The target is a DUF2769 domain-containing protein from Euryarchaeota.

Target sequence: MRPVSSSAPFITSRTLLNPVETMSDTFRDVTRELKARKKEERWKRYEDWKKSCCCPECPSYNDCASRGRELLYCVLGMSNVCIREDRHCICPKCALYPELGLSGKDFCMKGSEAAVRYERSLE

Starting minibinder sequence: PVEYYLKHDDQGSMRQLYRYIQGRLAQGPEGVEEVREIASRASPEQKRILIKSVLSSPDLNDQLLEILEQ

Modelled complex:
């Protein structure tokens, strides 16, 4: 029986421990940087990113989320209970999108970029 | 309880599960043991929910990966 030809790019599930070495992936680099920082330094970085976060301008954002100071869903994860409808997602227009190497959308409903990537890998 | 959160995959339930898991992992060995117990009992669907809830955490670590590989 002959194995697949010279490459088999996505035929099996990969563990979180099998990085793609040669490809540029800003999100992977950012994540590695965050893991290397102390907890206090990571929280400071989150606060800095929140300053650029465009979530308050999103049609899905509401008073509940504002009162909870919910921001940075792309990194910190989905809204707890405040955002329940997907309207018109503007994440691709956010300055953080290229800065963090984001590829997903609707993070407030679906979870962080990491969670979106995991779900995508199951297909 | 955890069992309620694992039976409901709506946004609120998943967020509550996330907060619970993060809190237990932060409590040290006893909390890690509880998370291991939850993962060992989880169905494939429940494991997917667990993974998604924790991957929203900015503090991914080897403990989670080890637990999920059991």
């Amino acid at each position: 029986m002959r194995p697949v030809s010279s490459s088999a790019p996505f035929i099996t599930s990969r563990t979180l421990l099998n990085p793609v070495e040669t490809m540029s992936d800003t999100f992977r680099d950012v994540t590695r940087e965050l893991k290397a920082r102390k907890k206090e330094e990571r929280w400071k970085r989150y606060e800095d990113w929140k300053k650029s976060c465009c979530c308050p301008e999103c049609p899905s954002y509401n008073d509940c989320a504002s009162r909870g100071r919910e921001l940075l869903y792309c990194v910190l994860g989905m809204s707890n209970v405040c955002i329940r409808e997907d309207r018109h997602c503007i994440c691709p227009k956010c300055a953080l999108y290229p800065e963090l190497g984001l590829s997903g959308k609707d993070f407030c409903m679906k979870g962080s970029e990491a969670a979106v990537r995991y779900e995508r890998s199951l297909e | 309880p955890v069992e309620y959160y694992l039976k409901h995959d709506d946004q609120g339930s998943m967020r509550q599960l996330y907060r619970y898991i993060q809190g237990r992992l932060a409590q040290g060995p006893e909390g890690v043991e509880e998370v291991r117990e939850i993962a060992s009992r989880a169905s494939p669907e429940q494991k997917r929910i667990l993974i998604k809830s924790v991957l929203s955490s900015p503090d991914l670590n080897d403990q989670l990966l080890e637990i999920l590989e059991q």

Every structure and binding outcome described here is predicted by computer rather than measured.

The first candidate makes three replacements in the binder, I51K, S56N and D59F, and predicted binding is much weaker. In the starting design, Ile51 rests against the target's Tyr118, while Ser56 and Asp59 only graze the target. The candidate cannot be placed reliably, so its contacts are unknown. Putting a charge where a hydrophobic side chain meets an aromatic ring is one plausible cost. The starting sequence remains the working design.

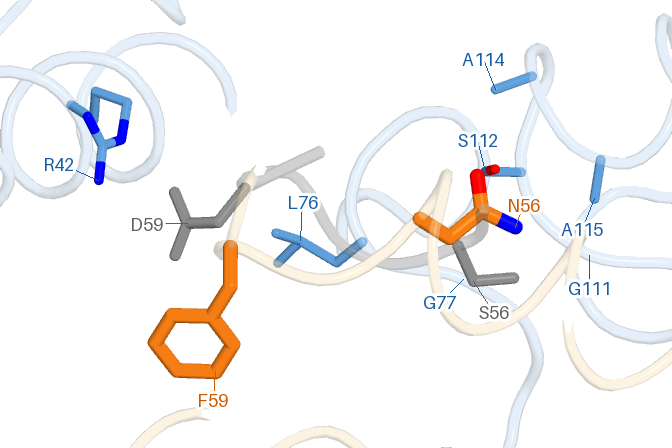
S56N and D59F, laid onto the earlier pose near the target's Arg42, Gly77 and Ser112, with old side chains in gray, new ones in orange and target residues in blue. Each close-up shows one of several predicted models, with close polar atoms joined by dashes; a bond that most other predictions lack is treated as absent in the text.

With R15V and L55F, the binder is predicted to bind worse. Arg15, on its second helix, originally lies against the target's Met78 and Asn80. Leu55, on the fourth, nestles among the target's Ala114, Ala115 and Tyr118, and its backbone hydrogen-bonds to Ser112. Both patches change at once and no dependable pose emerges, so either replacement could be responsible.

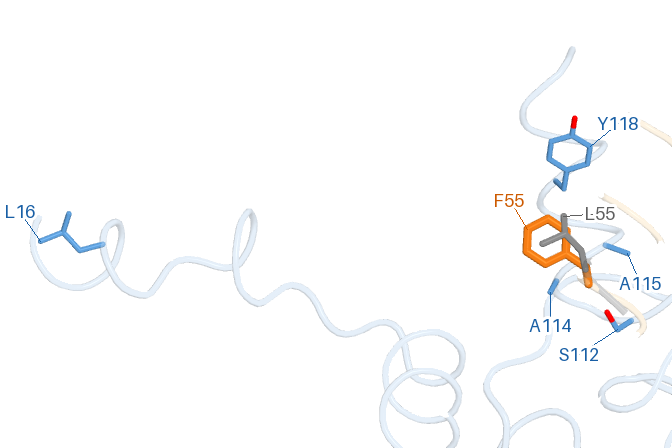
L55F beside the target's Ser112, Ala114, Ala115 and Tyr118.

Combining Q11R, L55F and L60G is expected to reduce affinity sharply. In the working design, Gln11 hydrogen-bonds to the target's backbone at Ser79, Ile83 and Cys108, an arrangement that a longer, charged arginine may struggle to copy. Glycine also removes the loop side chain that brushes the target's Lys35. These are only possibilities, since the new complex is too uncertain to interpret.

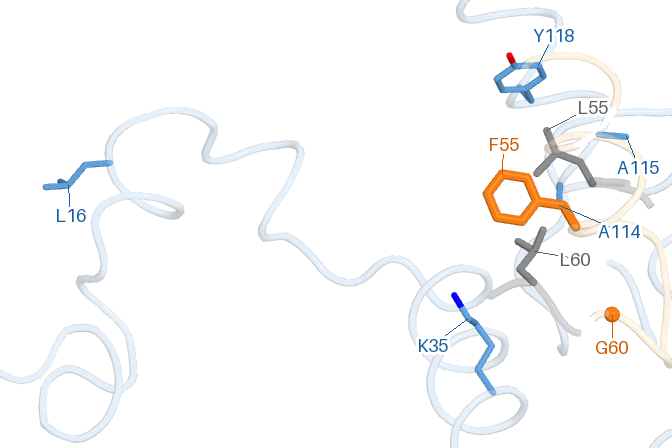
L55F and L60G with the target's Lys35, Ala114, Ala115 and Tyr118.

Next come K52N and E69Y, for which predicted binding is weaker. The binder's Lys52 lies along the target's Tyr118 and forms a salt bridge with Glu119, whereas the binder's Glu69 has no lasting contact. Asparagine is shorter than lysine and uncharged, making the loss of that salt bridge a reasonable suspect, though there is no trustworthy pose to check it against.

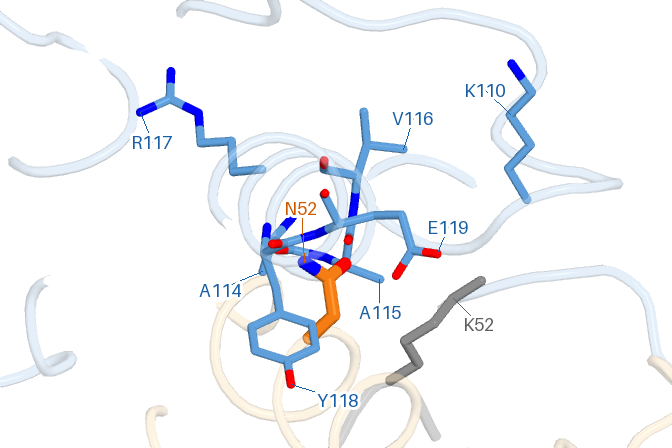
K52N, superimposed on the earlier pose, near the target's Ala115, Tyr118 and Glu119.

A candidate carrying R15T, S56Y and P58Y is predicted to bind worse. The small Ser56 sits close to target residues 76 to 78, Gly111, Ser112 and Ala115, and the binder's Pro58 leans on the target's Leu76. Two tyrosines may be too bulky here, while threonine lacks the reach of Arg15. Where this candidate would sit is unclear.

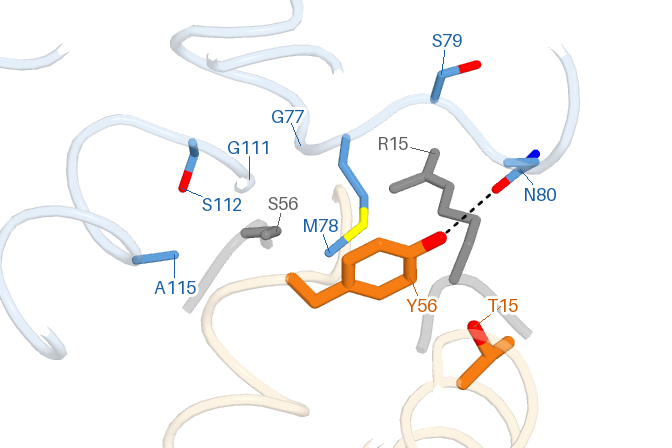
S56Y and R15T with the target's Gly77, Met78, Asn80 and Ser112.

The pair I51D and S56I makes predicted binding much weaker. Aspartate puts a negative charge where Ile51 meets the target's Tyr118, and isoleucine brings a branched, nonpolar group to the target loops around Gly77 and Ser112. Either could be a poor match, but the prediction does not settle on an arrangement that would show it.

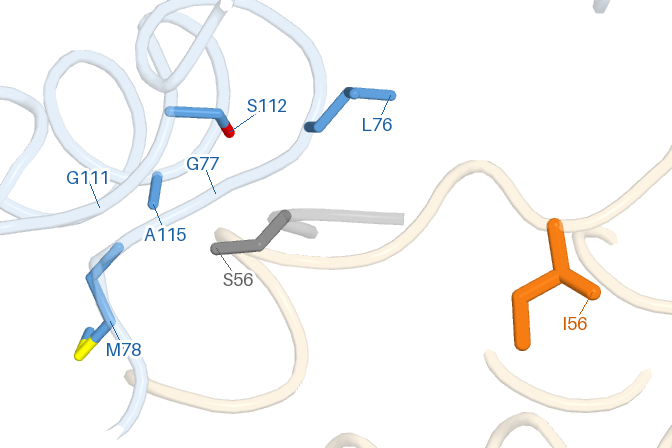
S56I, overlaid on the earlier pose, among the target's Leu76, Gly77, Met78 and Ser112.

With S56N and L60M, predicted binding is stronger. Where serine made only glancing contact, Asn56 fits against the target's Gly77 and hydrogen-bonds to the backbone of Ser112. Its amide reaches farther than a serine hydroxyl and suits exposed loop backbone. Leu60 merely brushed the target's Lys35, but the longer, flexible Met60 settles against Leu34, Lys35 and Arg42, whose side chains all offer hydrocarbon surface.

Nearby, the backbones of the binder's Pro58 and Asp59 gain hydrogen bonds to the target's Tyr46 and Arg42, respectively, although Gln11 loses touch with the target's Met109. Both replacements look useful, and their shares cannot be separated. This candidate becomes the working design.

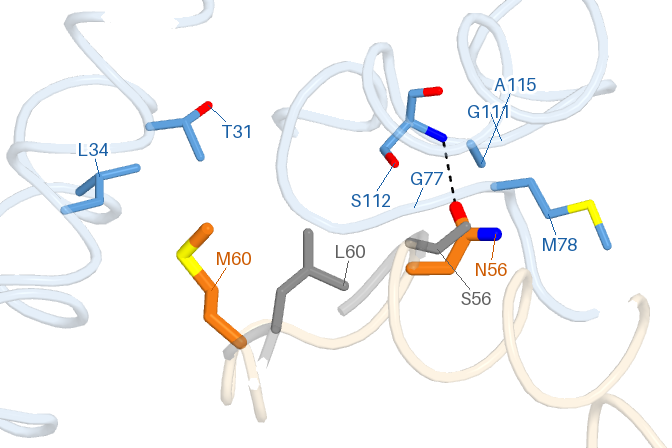
S56N and L60M with the target's Thr31, Leu34, Gly77 and Ser112.

Introducing L55H and N56T is expected to reduce affinity greatly. Histidine is more polar than the leucine that covers the target's Ala114, Ala115 and Tyr118, and threonine lacks the amide that reaches the target's backbone at Ser112. The candidate finds no reliable position, perhaps because two neighboring anchors are disturbed together.

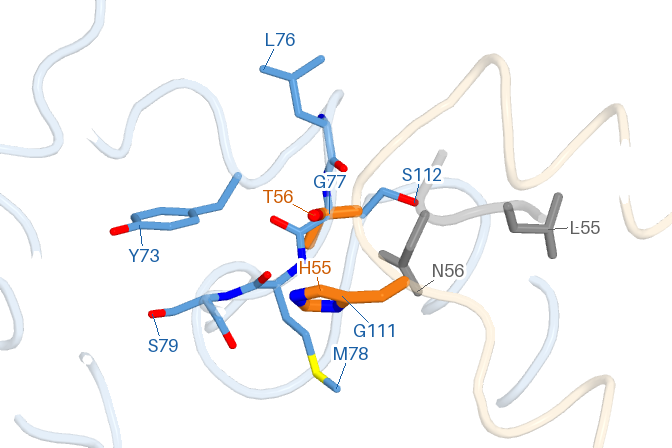
L55H and N56T, placed on the earlier pose, near the target's Leu76, Gly77, Gly111 and Ser112.

The candidate with P58G and L65I is predicted to bind better. Gly58 gives up proline's contact with the target's Tyr46 but keeps the backbone hydrogen bond to it, and position 65 has no persistent contact before or after. The contacts do not explain the gain, though glycine might let the loop relax, or isoleucine might alter the binder's internal packing. Both replacements join the working design.

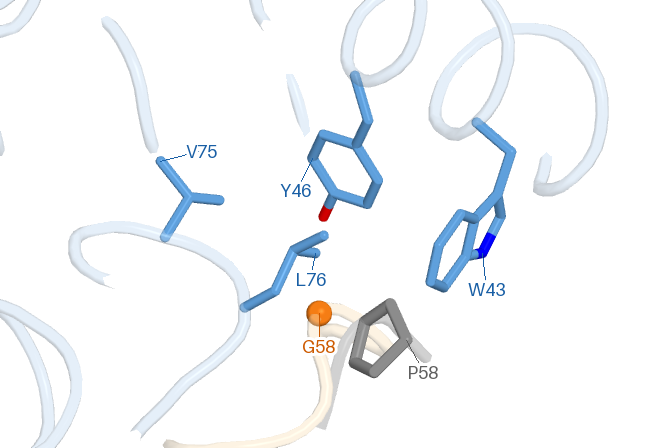
P58G beside the target's Trp43, Tyr46, Val75 and Leu76.

After P1N and I21M, predicted binding is about the same. Neither the start of the binder chain nor position 21 in its second helix engages the target, with old or new side chains, which fits the lack of effect. The working design stays as it is.

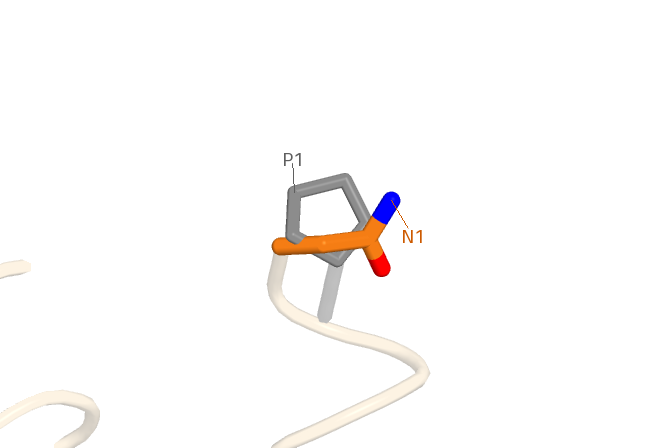
P1N, with no target residue near enough to show.

Pairing R15L with S57Y gives much weaker predicted binding. By now Arg15 only skims the target's Asn80, and leucine loses even that. Tyr57, like the serine before it, makes faint contact with the target's Trp43 and Leu76. Such small differences do not account for so large a drop, although a bulky ring might strain the binder loop just after Asn56.

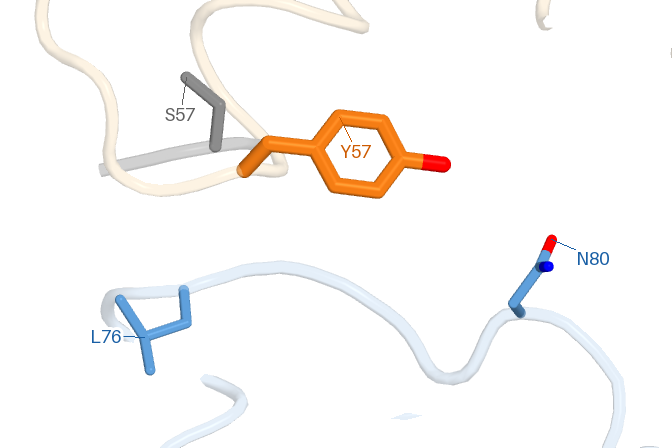
S57Y near the target's Leu76 and Asn80.

Together, P1N, K7Q and Q22E leave expected affinity essentially unchanged. None of these positions contacts the target consistently in either version. Elsewhere, the binder's Asp59 picks up a salt bridge with the target's Lys39 and a hydrogen bond to Trp43, so extra polar contacts in a model need not mean a better design. The replacements are not kept.

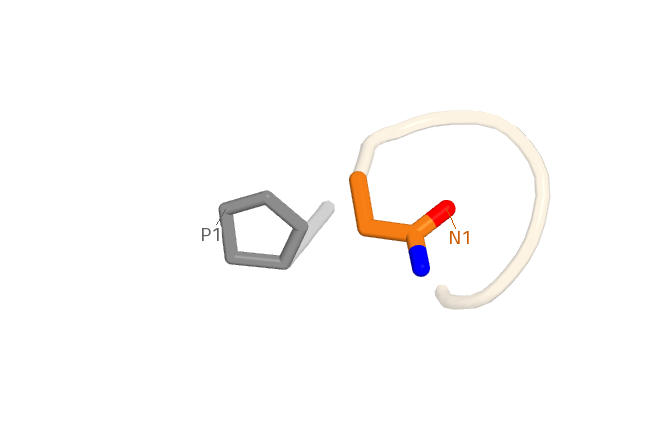
P1N in a view with no target residues in range.

The set Y18M, I21M and P44E is expected to enhance affinity. All three positions lack steady target contacts before and after, but the binder's Arg15 now hydrogen-bonds to the target's Asn80. Positions 18 and 21 share a helix with Arg15 and may adjust how it sits, while Glu44 could affect the fourth helix. Any such effect is indirect and cannot be pinned on one replacement. All three are carried into the working design.

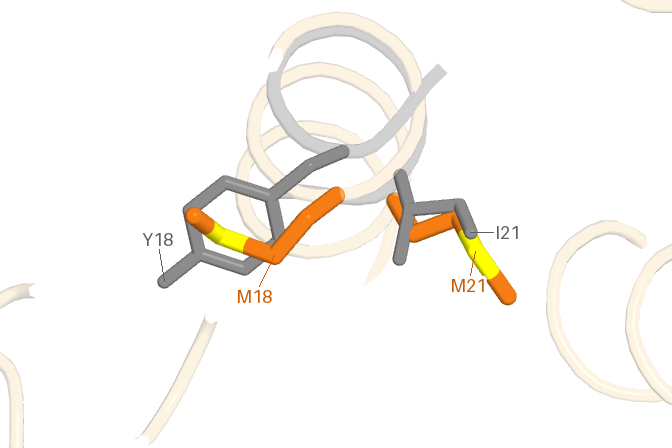
Y18M and I21M, with no target residue close enough to appear.

With N56T and M60K, the binder is predicted to bind much worse. Thr56 still hydrogen-bonds to the target's Ser112, but it rests on Leu76 and Ser112 instead of Gly77. Lys60 keeps only a trace of methionine's contacts, plausibly because its positive charge is unwelcome beside the target's Lys35 and Arg42.

The whole binder shifts. Leu55 loses its backbone hydrogen bond and its contact with the target's Ala114, and Arg15 loses its bond to the target's Asn80. New contacts, including a salt bridge from Asp59 to the target's Arg42, apparently do not compensate.

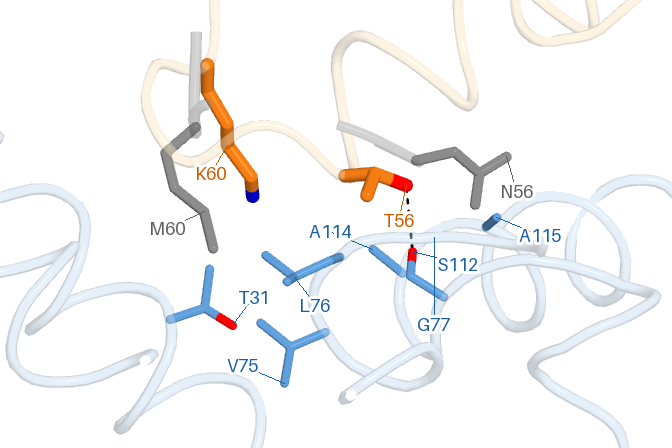
N56T and M60K with the target's Thr31, Leu76, Gly77 and Ser112.

For N56V and E69W, predicted binding is far weaker. Valine's side chain cannot hydrogen-bond to the target's Ser112, and tryptophan adds bulk where Glu69 just reaches the target's Tyr118. No dependable pose is available, but the result echoes the other candidates that give up Asn56.

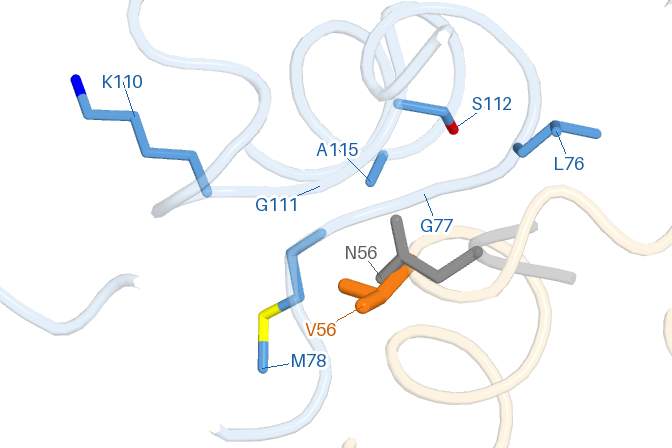
N56V among the target's Leu76, Gly77, Gly111 and Ser112.

A candidate with R15N and L55Y is predicted to bind about as well as the working design. Tyr55 preserves leucine's contacts with the target's Ala114, Ala115 and Tyr118, along with the backbone hydrogen bond to Ser112, so this site can accommodate a ring. Asn15 loses the bond to the target's Asn80, suggesting that it is dispensable or that tyrosine offsets its loss. Neither replacement is adopted.

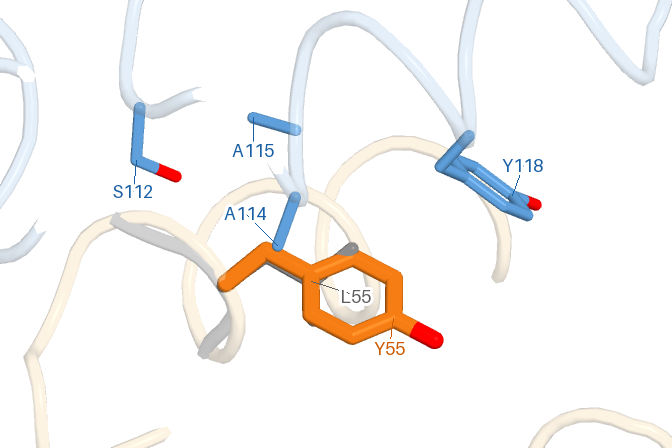
L55Y against the target's Ser112, Ala114, Ala115 and Tyr118.

Making R48V, K52H and E69F together is expected to reduce affinity substantially. Val48 retains arginine's contact with the target's Leu122 and adds Tyr118, while Phe69 reaches a new target patch at Ile11, Thr12, Ser13 and Leu16. His52, however, rests on the target's Ala115, giving up Tyr118 and the salt bridge to Glu119. The binder's Arg15 also loses its hydrogen bond. Added hydrophobic contact seems a poor substitute for what Lys52 provides, though the three effects are entangled.

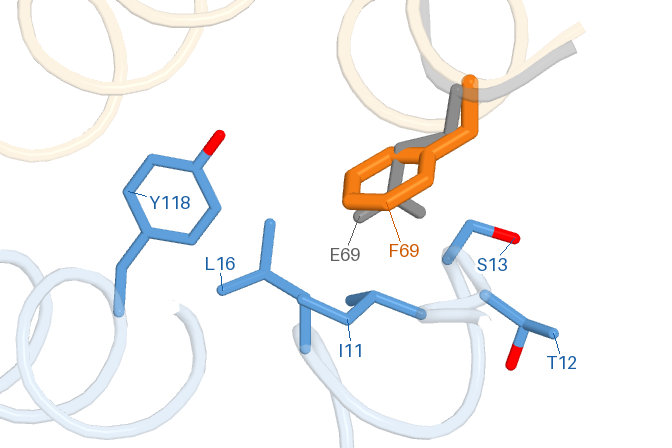
E69F, with the old binder laid onto the new pose, near the target's Ile11, Thr12, Ser13 and Leu16.

When L55Y is paired with N56L, predicted binding is much weaker. The candidate cannot be positioned with confidence, but Tyr55 was tolerated when Asn56 was present, which points toward Leu56. Leucine is close to asparagine in size and shape, yet its side chain cannot hydrogen-bond to the target's Ser112. Filling the space is apparently not enough.

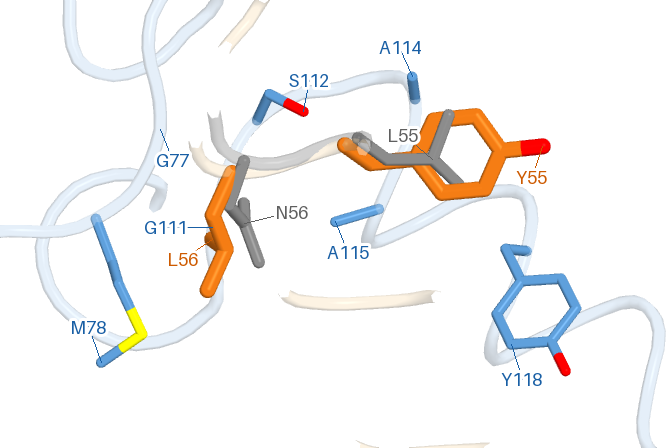
L55Y and N56L with the target's Gly77, Ser112, Ala115 and Tyr118.

The combination of K52Q, S57T and D62T is predicted to bind worse. Gln52 stays against the target's Tyr118 but trades the salt bridge with Glu119 for a hydrogen bond. Thr62 loses aspartate's salt bridge to the target's Lys35 and scarcely meets that residue, while position 57 remains peripheral. Losing charge pairs in separate parts of the interface is the likeliest explanation, and the working design is retained.

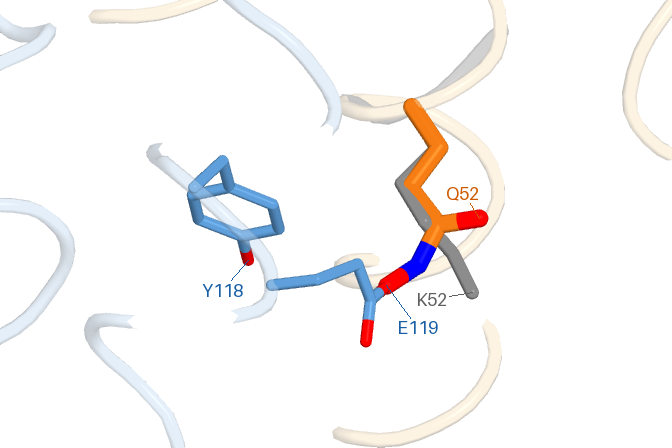
K52Q, with the old binder superimposed on the new pose, beside the target's Tyr118 and Glu119.

The best design overall carries Y18M, I21M, P44E, S56N, P58G, L60M and L65I. It is predicted to bind far better than the starting design, and its interface is modelled with confidence.

Final sequence: PVEYYLKHDDQGSMRQLMRYMQGRLAQGPEGVEEVREIASRASEEQKRILIKSVLNSGDMNDQLIEILEQ

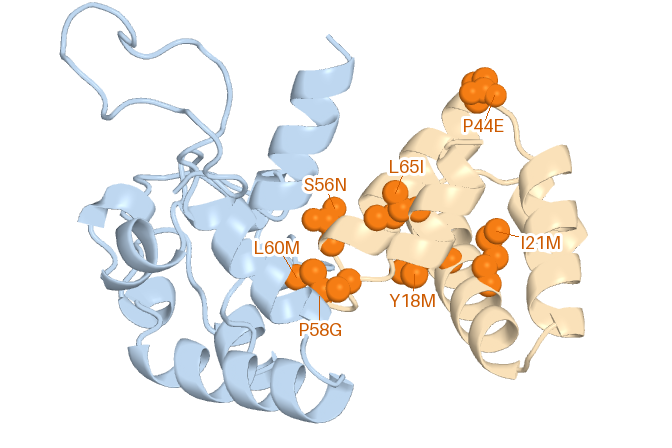
The final complex, with the target in pale blue, the binder in pale orange and side chains that differ from the start as orange spheres.

Against this target, the predictions favor an interface carried by the binder's fourth helix and the loop after it. Position 56 does best with asparagine, whose amide reaches the target's Ser112 backbone beside Gly77. Hydrophobic Ile51 and Leu55 cover the target surface around Tyr118, with tyrosine apparently acceptable at 55, and Arg48 extends the contact to the target's Leu122. In the loop, the favored design uses the backbones of Gly58 and Asp59 to bond with the target's Tyr46 and Arg42, and a flexible, nonpolar Met60 to meet the target's Leu34, Lys35 and Arg42.

Around that center, the predictions favor complementary charges: Lys52 opposite the target's Glu119, and Asp62 opposite its Lys35. The bond from Arg15 to the target's Asn80 appears less critical, and changes away from the interface can also help.

Since every candidate combines replacements, the lessons on what to avoid are inferences. The predictions disfavor designs with a charge at 51, threonine or a hydrophobic or aromatic side chain at 56, tyrosine at 57 or 58, lysine or glycine at 60, or no salt bridge from position 52.